# Nanobody mutations against a protease inhibitor I42 family protein

The target is a protease inhibitor I42 family protein from Hyphomicrobiales.

Target sequence: MRALSACLLLAAAMLTAAGAKADAADQTLQLTVGQEAAIELEENPSTGYQWTIDARAGVNASILRITDRGFSRNADGKRLLGAPGIHRWSIAATSAGSASVTFVYRRSWEATPVRRHQVTVQAVAR

Starting nanobody, numbered sequentially: DVQLVESGGGLVQPGGSLRLSCAASESIFSLFSMAWYRQGPGEQRELVAVITLDGSINYADSVKGRFTISRDNAKNMVYLLMSNLRPEDTAVYYCNRWIGGPWGQGTQVTVSS

The structures and binding outcomes here are all computed predictions, with no affinity measurements behind them.

## The CDRs and their starting contacts

The first candidate carries p.Leu31Ser, and predicted affinity falls relative to the starting baseline. Leu31 in CDR1 rests against the target's His117, while the serine variant cannot be placed reliably. A small polar side chain probably leaves that surface poorly covered.

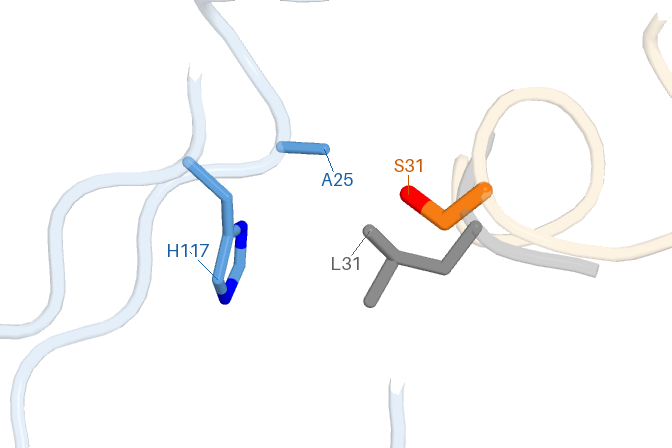
p.Leu31Ser near target Ala25 and His117, with the old side chain gray, the new one orange and target residues blue. The close-ups each come from a single predicted structure, whose polar contacts are dashed; the text follows the consensus of the predictions, so the two can differ.

With p.Leu53Val + p.Asp54Lys in CDR2, predicted affinity decreases. Leu53 lies against target Glu42 and Arg115, and Asp54 grazes Arg115. Valine has less reach and lysine could repel the arginine, but the new binding mode is uncertain and neither mutation is isolated.

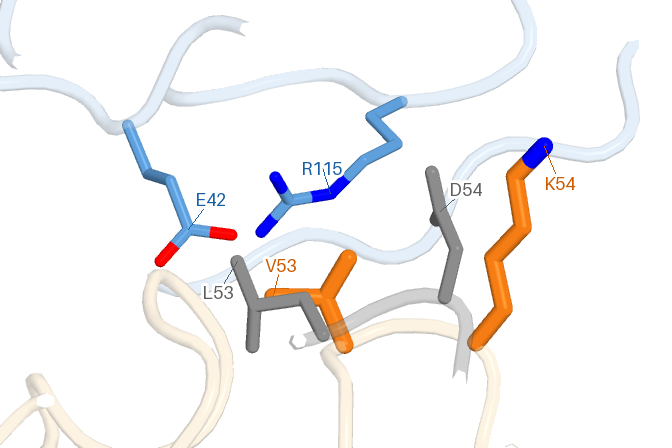
p.Leu53Val + p.Asp54Lys beside target Glu42 and Arg115.

Predicted affinity falls for p.Asn58Pro + p.Arg97Tyr. In the baseline, CDR2's Asn58 touches target Leu80 and CDR3's Arg97 forms a salt bridge with target Glu40. Tyrosine cannot supply that charge, and proline restricts the backbone. Either could matter, and no dependable complex emerges.

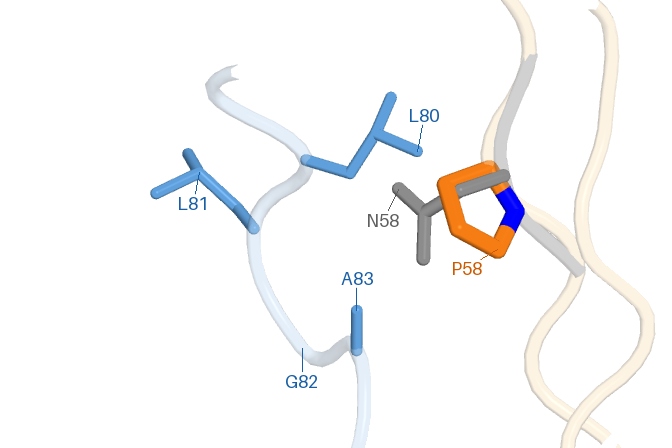
p.Asn58Pro near target Leu80, Leu81, Gly82 and Ala83.

The pair p.Ser30Pro + p.Leu53Glu decreases predicted affinity. CDR1's Ser30 only brushes target Ala25, whereas Leu53 contacts Glu42 and Arg115. Glutamate might be repelled by Glu42, or proline might distort the loop. The candidate's placement is too uncertain to tell.

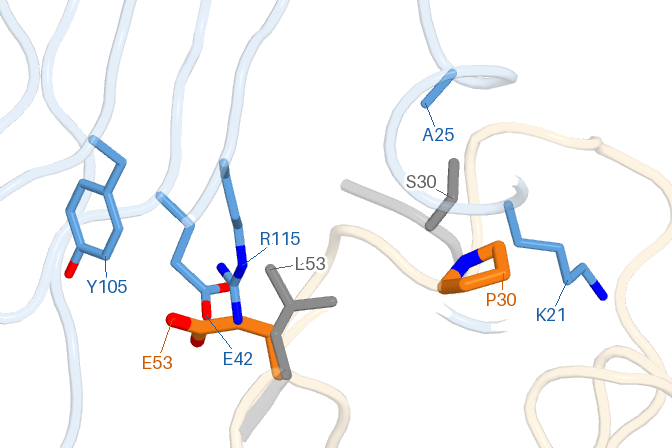
p.Ser30Pro + p.Leu53Glu around target Ala25, Glu42, Tyr105 and Arg115.

For p.Leu31Tyr + p.Thr52Tyr, predicted affinity falls. Leu31 sits against target His117, and CDR2's Thr52 against Pro84. The larger rings may crowd these sites, though there is no trustworthy model to confirm it. The starting sequence remains the baseline.

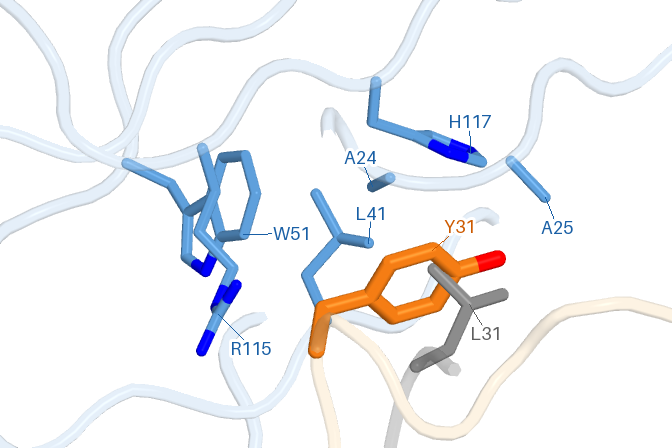
p.Leu31Tyr among target Ala25, Leu41, Trp51, Arg115 and His117.

## CDR3 around the target's Pro84

With p.Trp98Arg + p.Ile99Val, predicted affinity rises. Trp98 spans target Asn74, Leu80, Ala83 and Pro84, with hydrogen bonds to Asn74 and Pro84, whereas Arg98 touches only Pro84. Ile99 contacts just Ile86, but Val99 nestles against Glu42, Pro84, Gly85 and Ile86, and its backbone hydrogen-bonds to Asn74.

The nanobody shifts, and its Asn58 leaves target Leu80. Smaller or more flexible side chains may let CDR3 settle closer, but the credit belongs to the pair, and both enter the baseline.

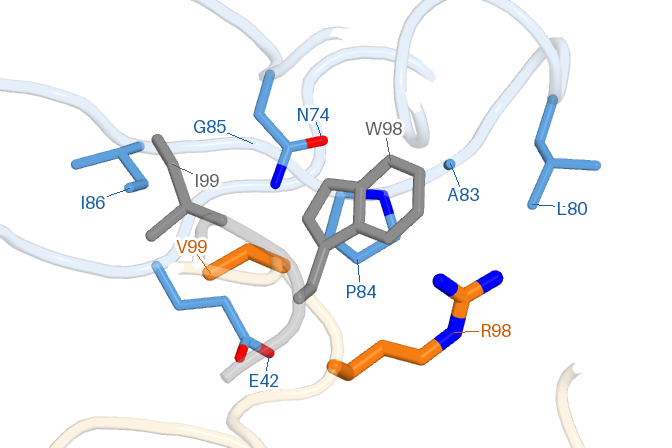
p.Trp98Arg + p.Ile99Val beside target Glu42, Asn74, Leu80, Pro84 and Ile86.

## CDR2 around the target's Arg115

After p.Leu53Phe, predicted affinity is about unchanged. Leu53 now touches only target Arg115. Phenylalanine also reaches Glu42 and Tyr105 and makes a backbone hydrogen bond to Arg115, while a shift brings binder Ile28 against target Gln27. The extra contacts yield no evident benefit, so leucine stays.

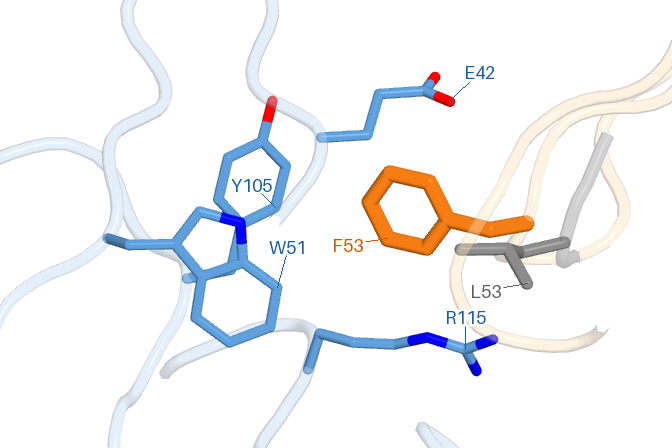
p.Leu53Phe with target Glu42, Trp51, Tyr105 and Arg115.

Predicted affinity increases with p.Asp54Ile. Asp54 has no consistent partner in this baseline, but isoleucine fits against target Tyr49, Tyr105 and Val114. This nonpolar patch plausibly suits a hydrocarbon side chain better than a carboxylate, which is costly to take out of water.

The nanobody shifts again. Its Ile28 gains target Ala25 and its Leu31 gains Trp51. Leu53 trades side-chain contact with Arg115 for Glu42, and Phe32 loses Glu40 and Leu41. Ile54 is carried forward.

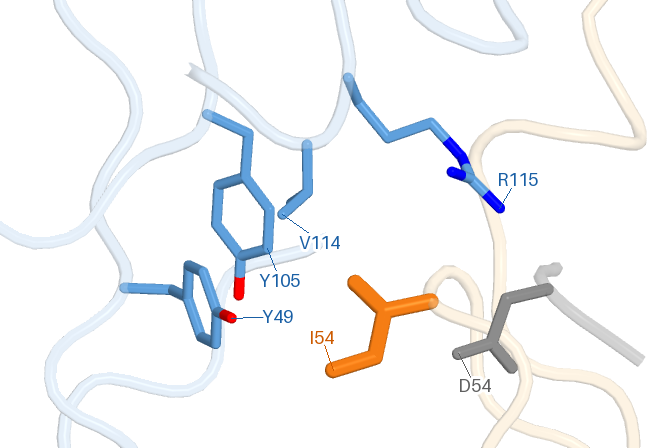
p.Asp54Ile with target Tyr49, Tyr105, Val114 and Arg115.

## CDR1 and its neighbors along the target's strands

The CDR1 mutation p.Ile28Asn makes predicted affinity rise. Ile28 leans on target Ala25 and Gln27, while asparagine merely skims Ala25. Elsewhere, binder Ser30 gains a hydrogen bond to target Arg115, and Leu53 loses Glu42. The benefit may therefore be indirect, through how the loop sits. Asn28 joins the baseline.

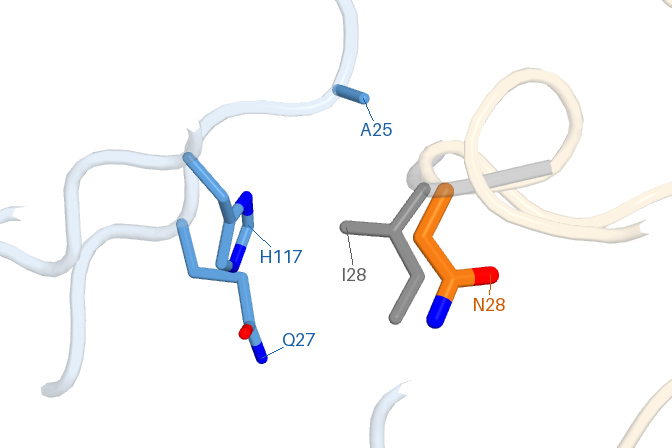
p.Ile28Asn near target Ala25, Gln27 and His117.

With p.Ser33Lys + p.Leu53Ile, predicted affinity falls sharply. CDR1's Ser33 hydrogen-bonds to target Glu42 through both backbone and side chain. Leu53 touches Tyr105, and its backbone bonds to Arg115. Lysine complements Glu42 in charge but may be too long here. The complex is unresolved, and isoleucine could also contribute.

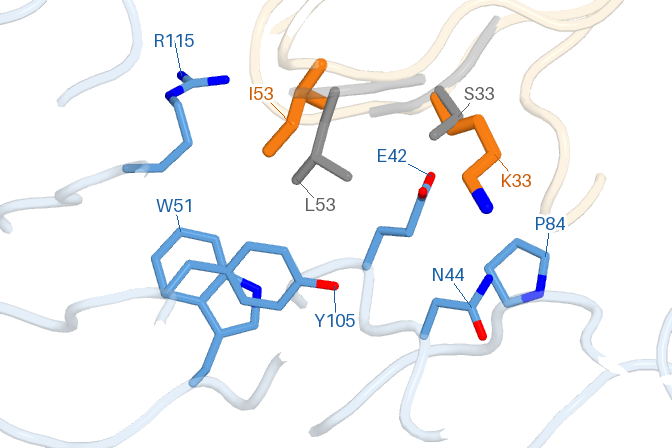
p.Ser33Lys + p.Leu53Ile around target Glu42, Trp51, Tyr105 and Arg115.

A large decrease in predicted affinity follows p.Ser33Arg + p.Val99Thr. It removes the serine hydroxyl that bonds to target Glu42 and adds a polar group where Val99 meets Glu42, Pro84, Gly85 and Ile86. No reliable arrangement is found. Both candidates with a long basic residue at 33 fare badly, which suggests limited room, although each carries a second mutation.

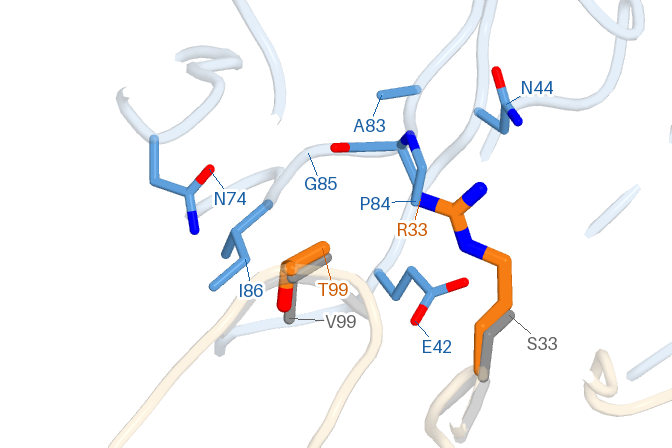
p.Ser33Arg + p.Val99Thr around target Glu42, Asn74, Pro84 and Ile86.

On the current baseline, p.Leu53Phe leaves predicted affinity roughly level. The ring keeps leucine's contact with target Tyr105 and the backbone bond to Arg115, and also touches Glu42, Trp51 and Arg115. Binder Leu31 loses Trp51, however, so the gain may be largely an exchange. Leu53 is retained.

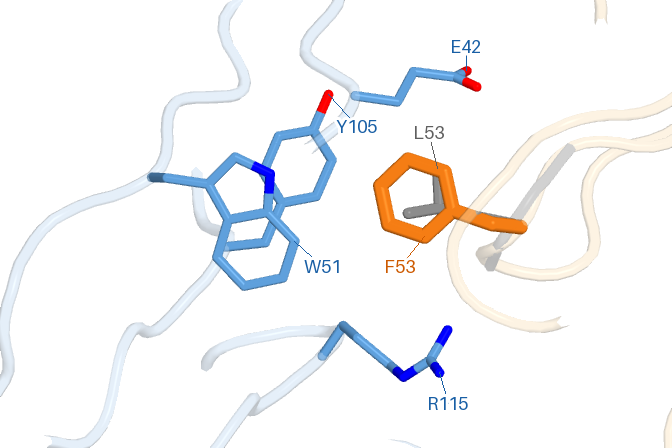
p.Leu53Phe among target Glu42, Trp51, Tyr105 and Arg115.

Predicted affinity decreases with p.Leu31Phe. Phenylalanine preserves leucine's contacts with target Ala25, Trp51 and His117 and adds Leu41, while binder Leu53 regains Glu42. These contacts do not explain the loss. Perhaps the rigid ring fits less comfortably.

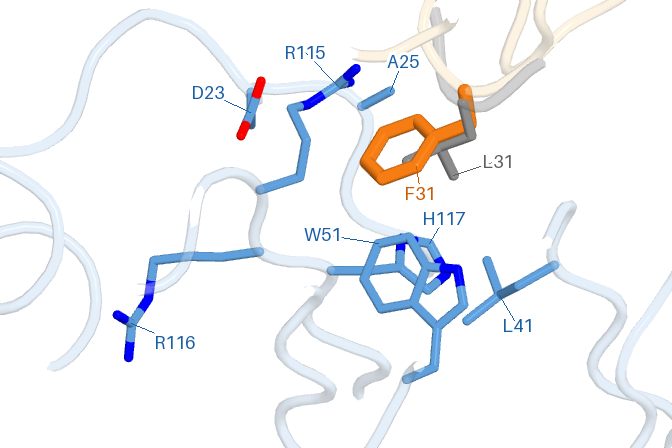
p.Leu31Phe among target Ala25, Leu41, Trp51 and His117.

For p.Leu31Gly, predicted affinity falls steeply. The contacts with target Ala25, Trp51 and His117 vanish, and glycine instead forms a hydrogen bond with Glu42, backbone to backbone. Binder Asn28 bonds to the Glu40 backbone, Phe32 reaches Leu41 and Leu53 reaches Glu42, but these apparently cannot replace the leucine. Together with serine and phenylalanine, this suggests that position 31 needs a medium-sized hydrophobic side chain.

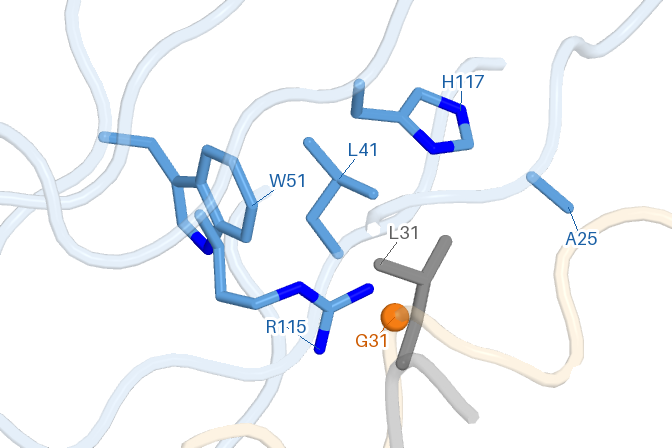
p.Leu31Gly near target Ala25, Leu41, Trp51 and His117.

The mutation p.Leu53Lys decreases predicted affinity greatly. The contact with target Tyr105 and the backbone bond to Arg115 are lost, lysine finds no stable partner, and the nanobody binds in a different arrangement. Since phenylalanine is tolerated, the likely problem is positive charge at a partly nonpolar site beside Arg115. The baseline stands.

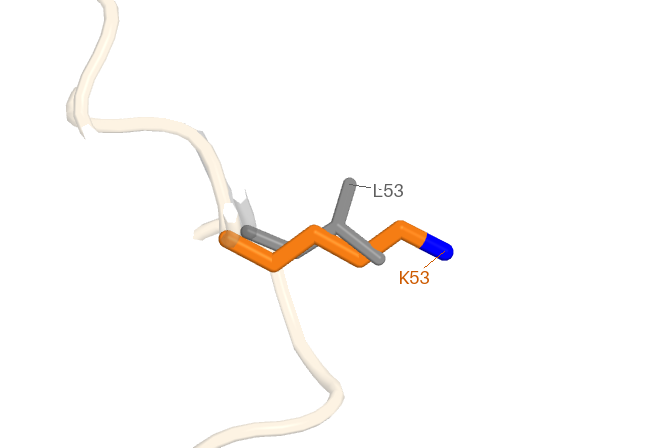
p.Leu53Lys, with no target residue close enough to draw.

## CDR3 and CDR1 near the target's Ile86

With p.Arg97Val, predicted affinity falls a long way, and the complex cannot be modelled with confidence. In this baseline Arg97 has lost its original salt bridge and only grazes target Ile86, so direct contacts do not account for the result. It might support the shape of CDR3 or offset nearby negative charge.

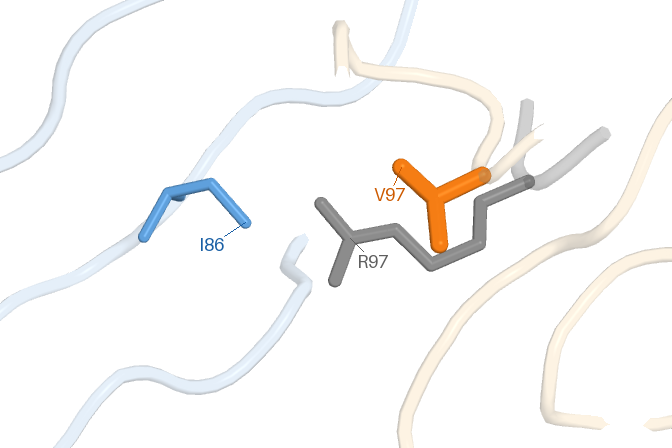
p.Arg97Val near target Ile86.

Predicted affinity decreases for p.Phe32Tyr + p.Arg98Leu. The new residues keep the old partners, target Glu42 for position 32 and Pro84 for position 98. Binder Leu31 gains contact with target Arg115, but Ser30 loses its hydrogen bonds to that arginine. This loss may explain the decrease, though it cannot be assigned to either mutation.

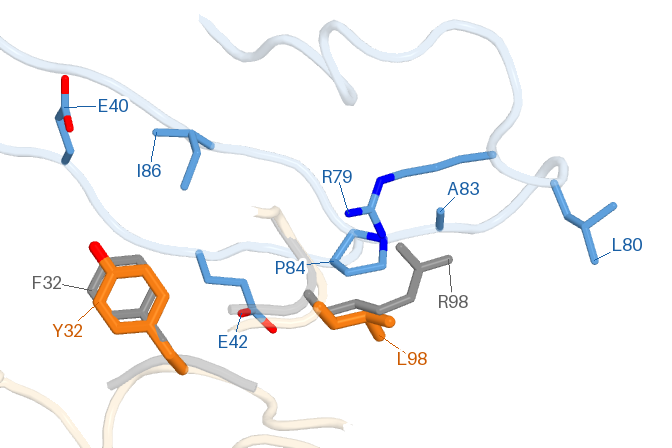
p.Phe32Tyr + p.Arg98Leu around target Glu40, Glu42, Pro84 and Ile86.

With p.Ser27Asn + p.Phe32Trp in CDR1, predicted affinity increases. Ser27 lightly touches target Ala24 and Ala25, and Asn27 has no lasting contact. Phe32 touches only Glu42, whereas tryptophan spreads over Glu40, Leu41, Glu42 and Ile86. Binder Asn28 also settles against Ala25. The broad indole covering these strands is a plausible cause, but it is not tested alone. Both mutations are kept.

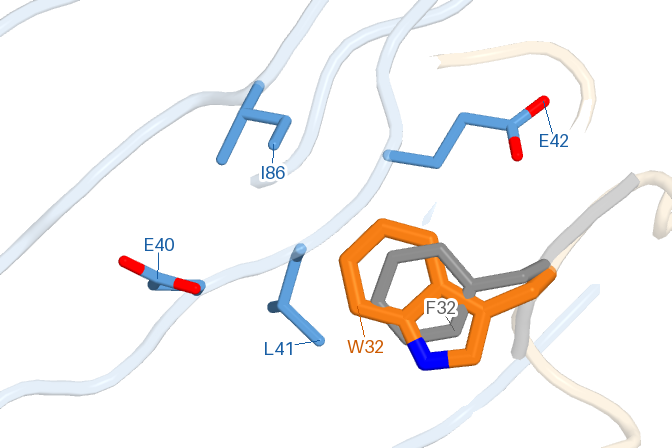
p.Phe32Trp against target Glu40, Leu41, Glu42 and Ile86.

## The whole interface

The best design overall carries p.Ser27Asn + p.Ile28Asn + p.Phe32Trp + p.Asp54Ile + p.Trp98Arg + p.Ile99Val. Its interface is confidently modelled, and its predicted affinity is far above that of the start.

Final nanobody: DVQLVESGGGLVQPGGSLRLSCAASENNFSLWSMAWYRQGPGEQRELVAVITLIGSINYADSVKGRFTISRDNAKNMVYLLMSNLRPEDTAVYYCNRRVGGPWGQGTQVTVSS

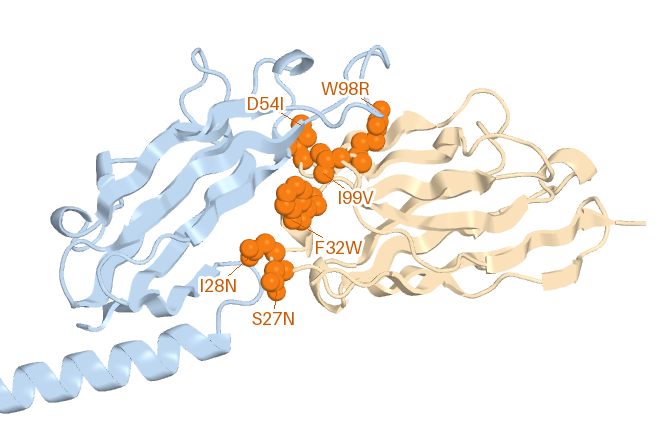
The final complex, with the target pale blue, the binder pale orange and the side chains that differ from the start as orange spheres.

In CDR1, the predictions favor leucine at 31 against target Trp51, Arg115 and His117, and a broad aromatic at 32 across Glu40, Leu41, Glu42 and Ile86. Serines at 30 and 33 supply hydrogen bonds to target Arg115 and Glu42, respectively, and polar asparagine is preferred to isoleucine at 28.

In CDR2, they favor hydrophobic side chains: leucine or phenylalanine at 53 beside target Tyr105, and isoleucine at 54 against Tyr49, Tyr105 and Val114. In CDR3, they favor keeping Arg97 and pairing Arg98 with a compact Val99 along target Pro84 to Ile86.

The clearest things to avoid in these predictions are shrinking Leu31 or enlarging it to phenylalanine, putting lysine at 53, and replacing Arg97 with valine. Long basic residues at 33 also look unfavorable, on evidence from paired mutations only.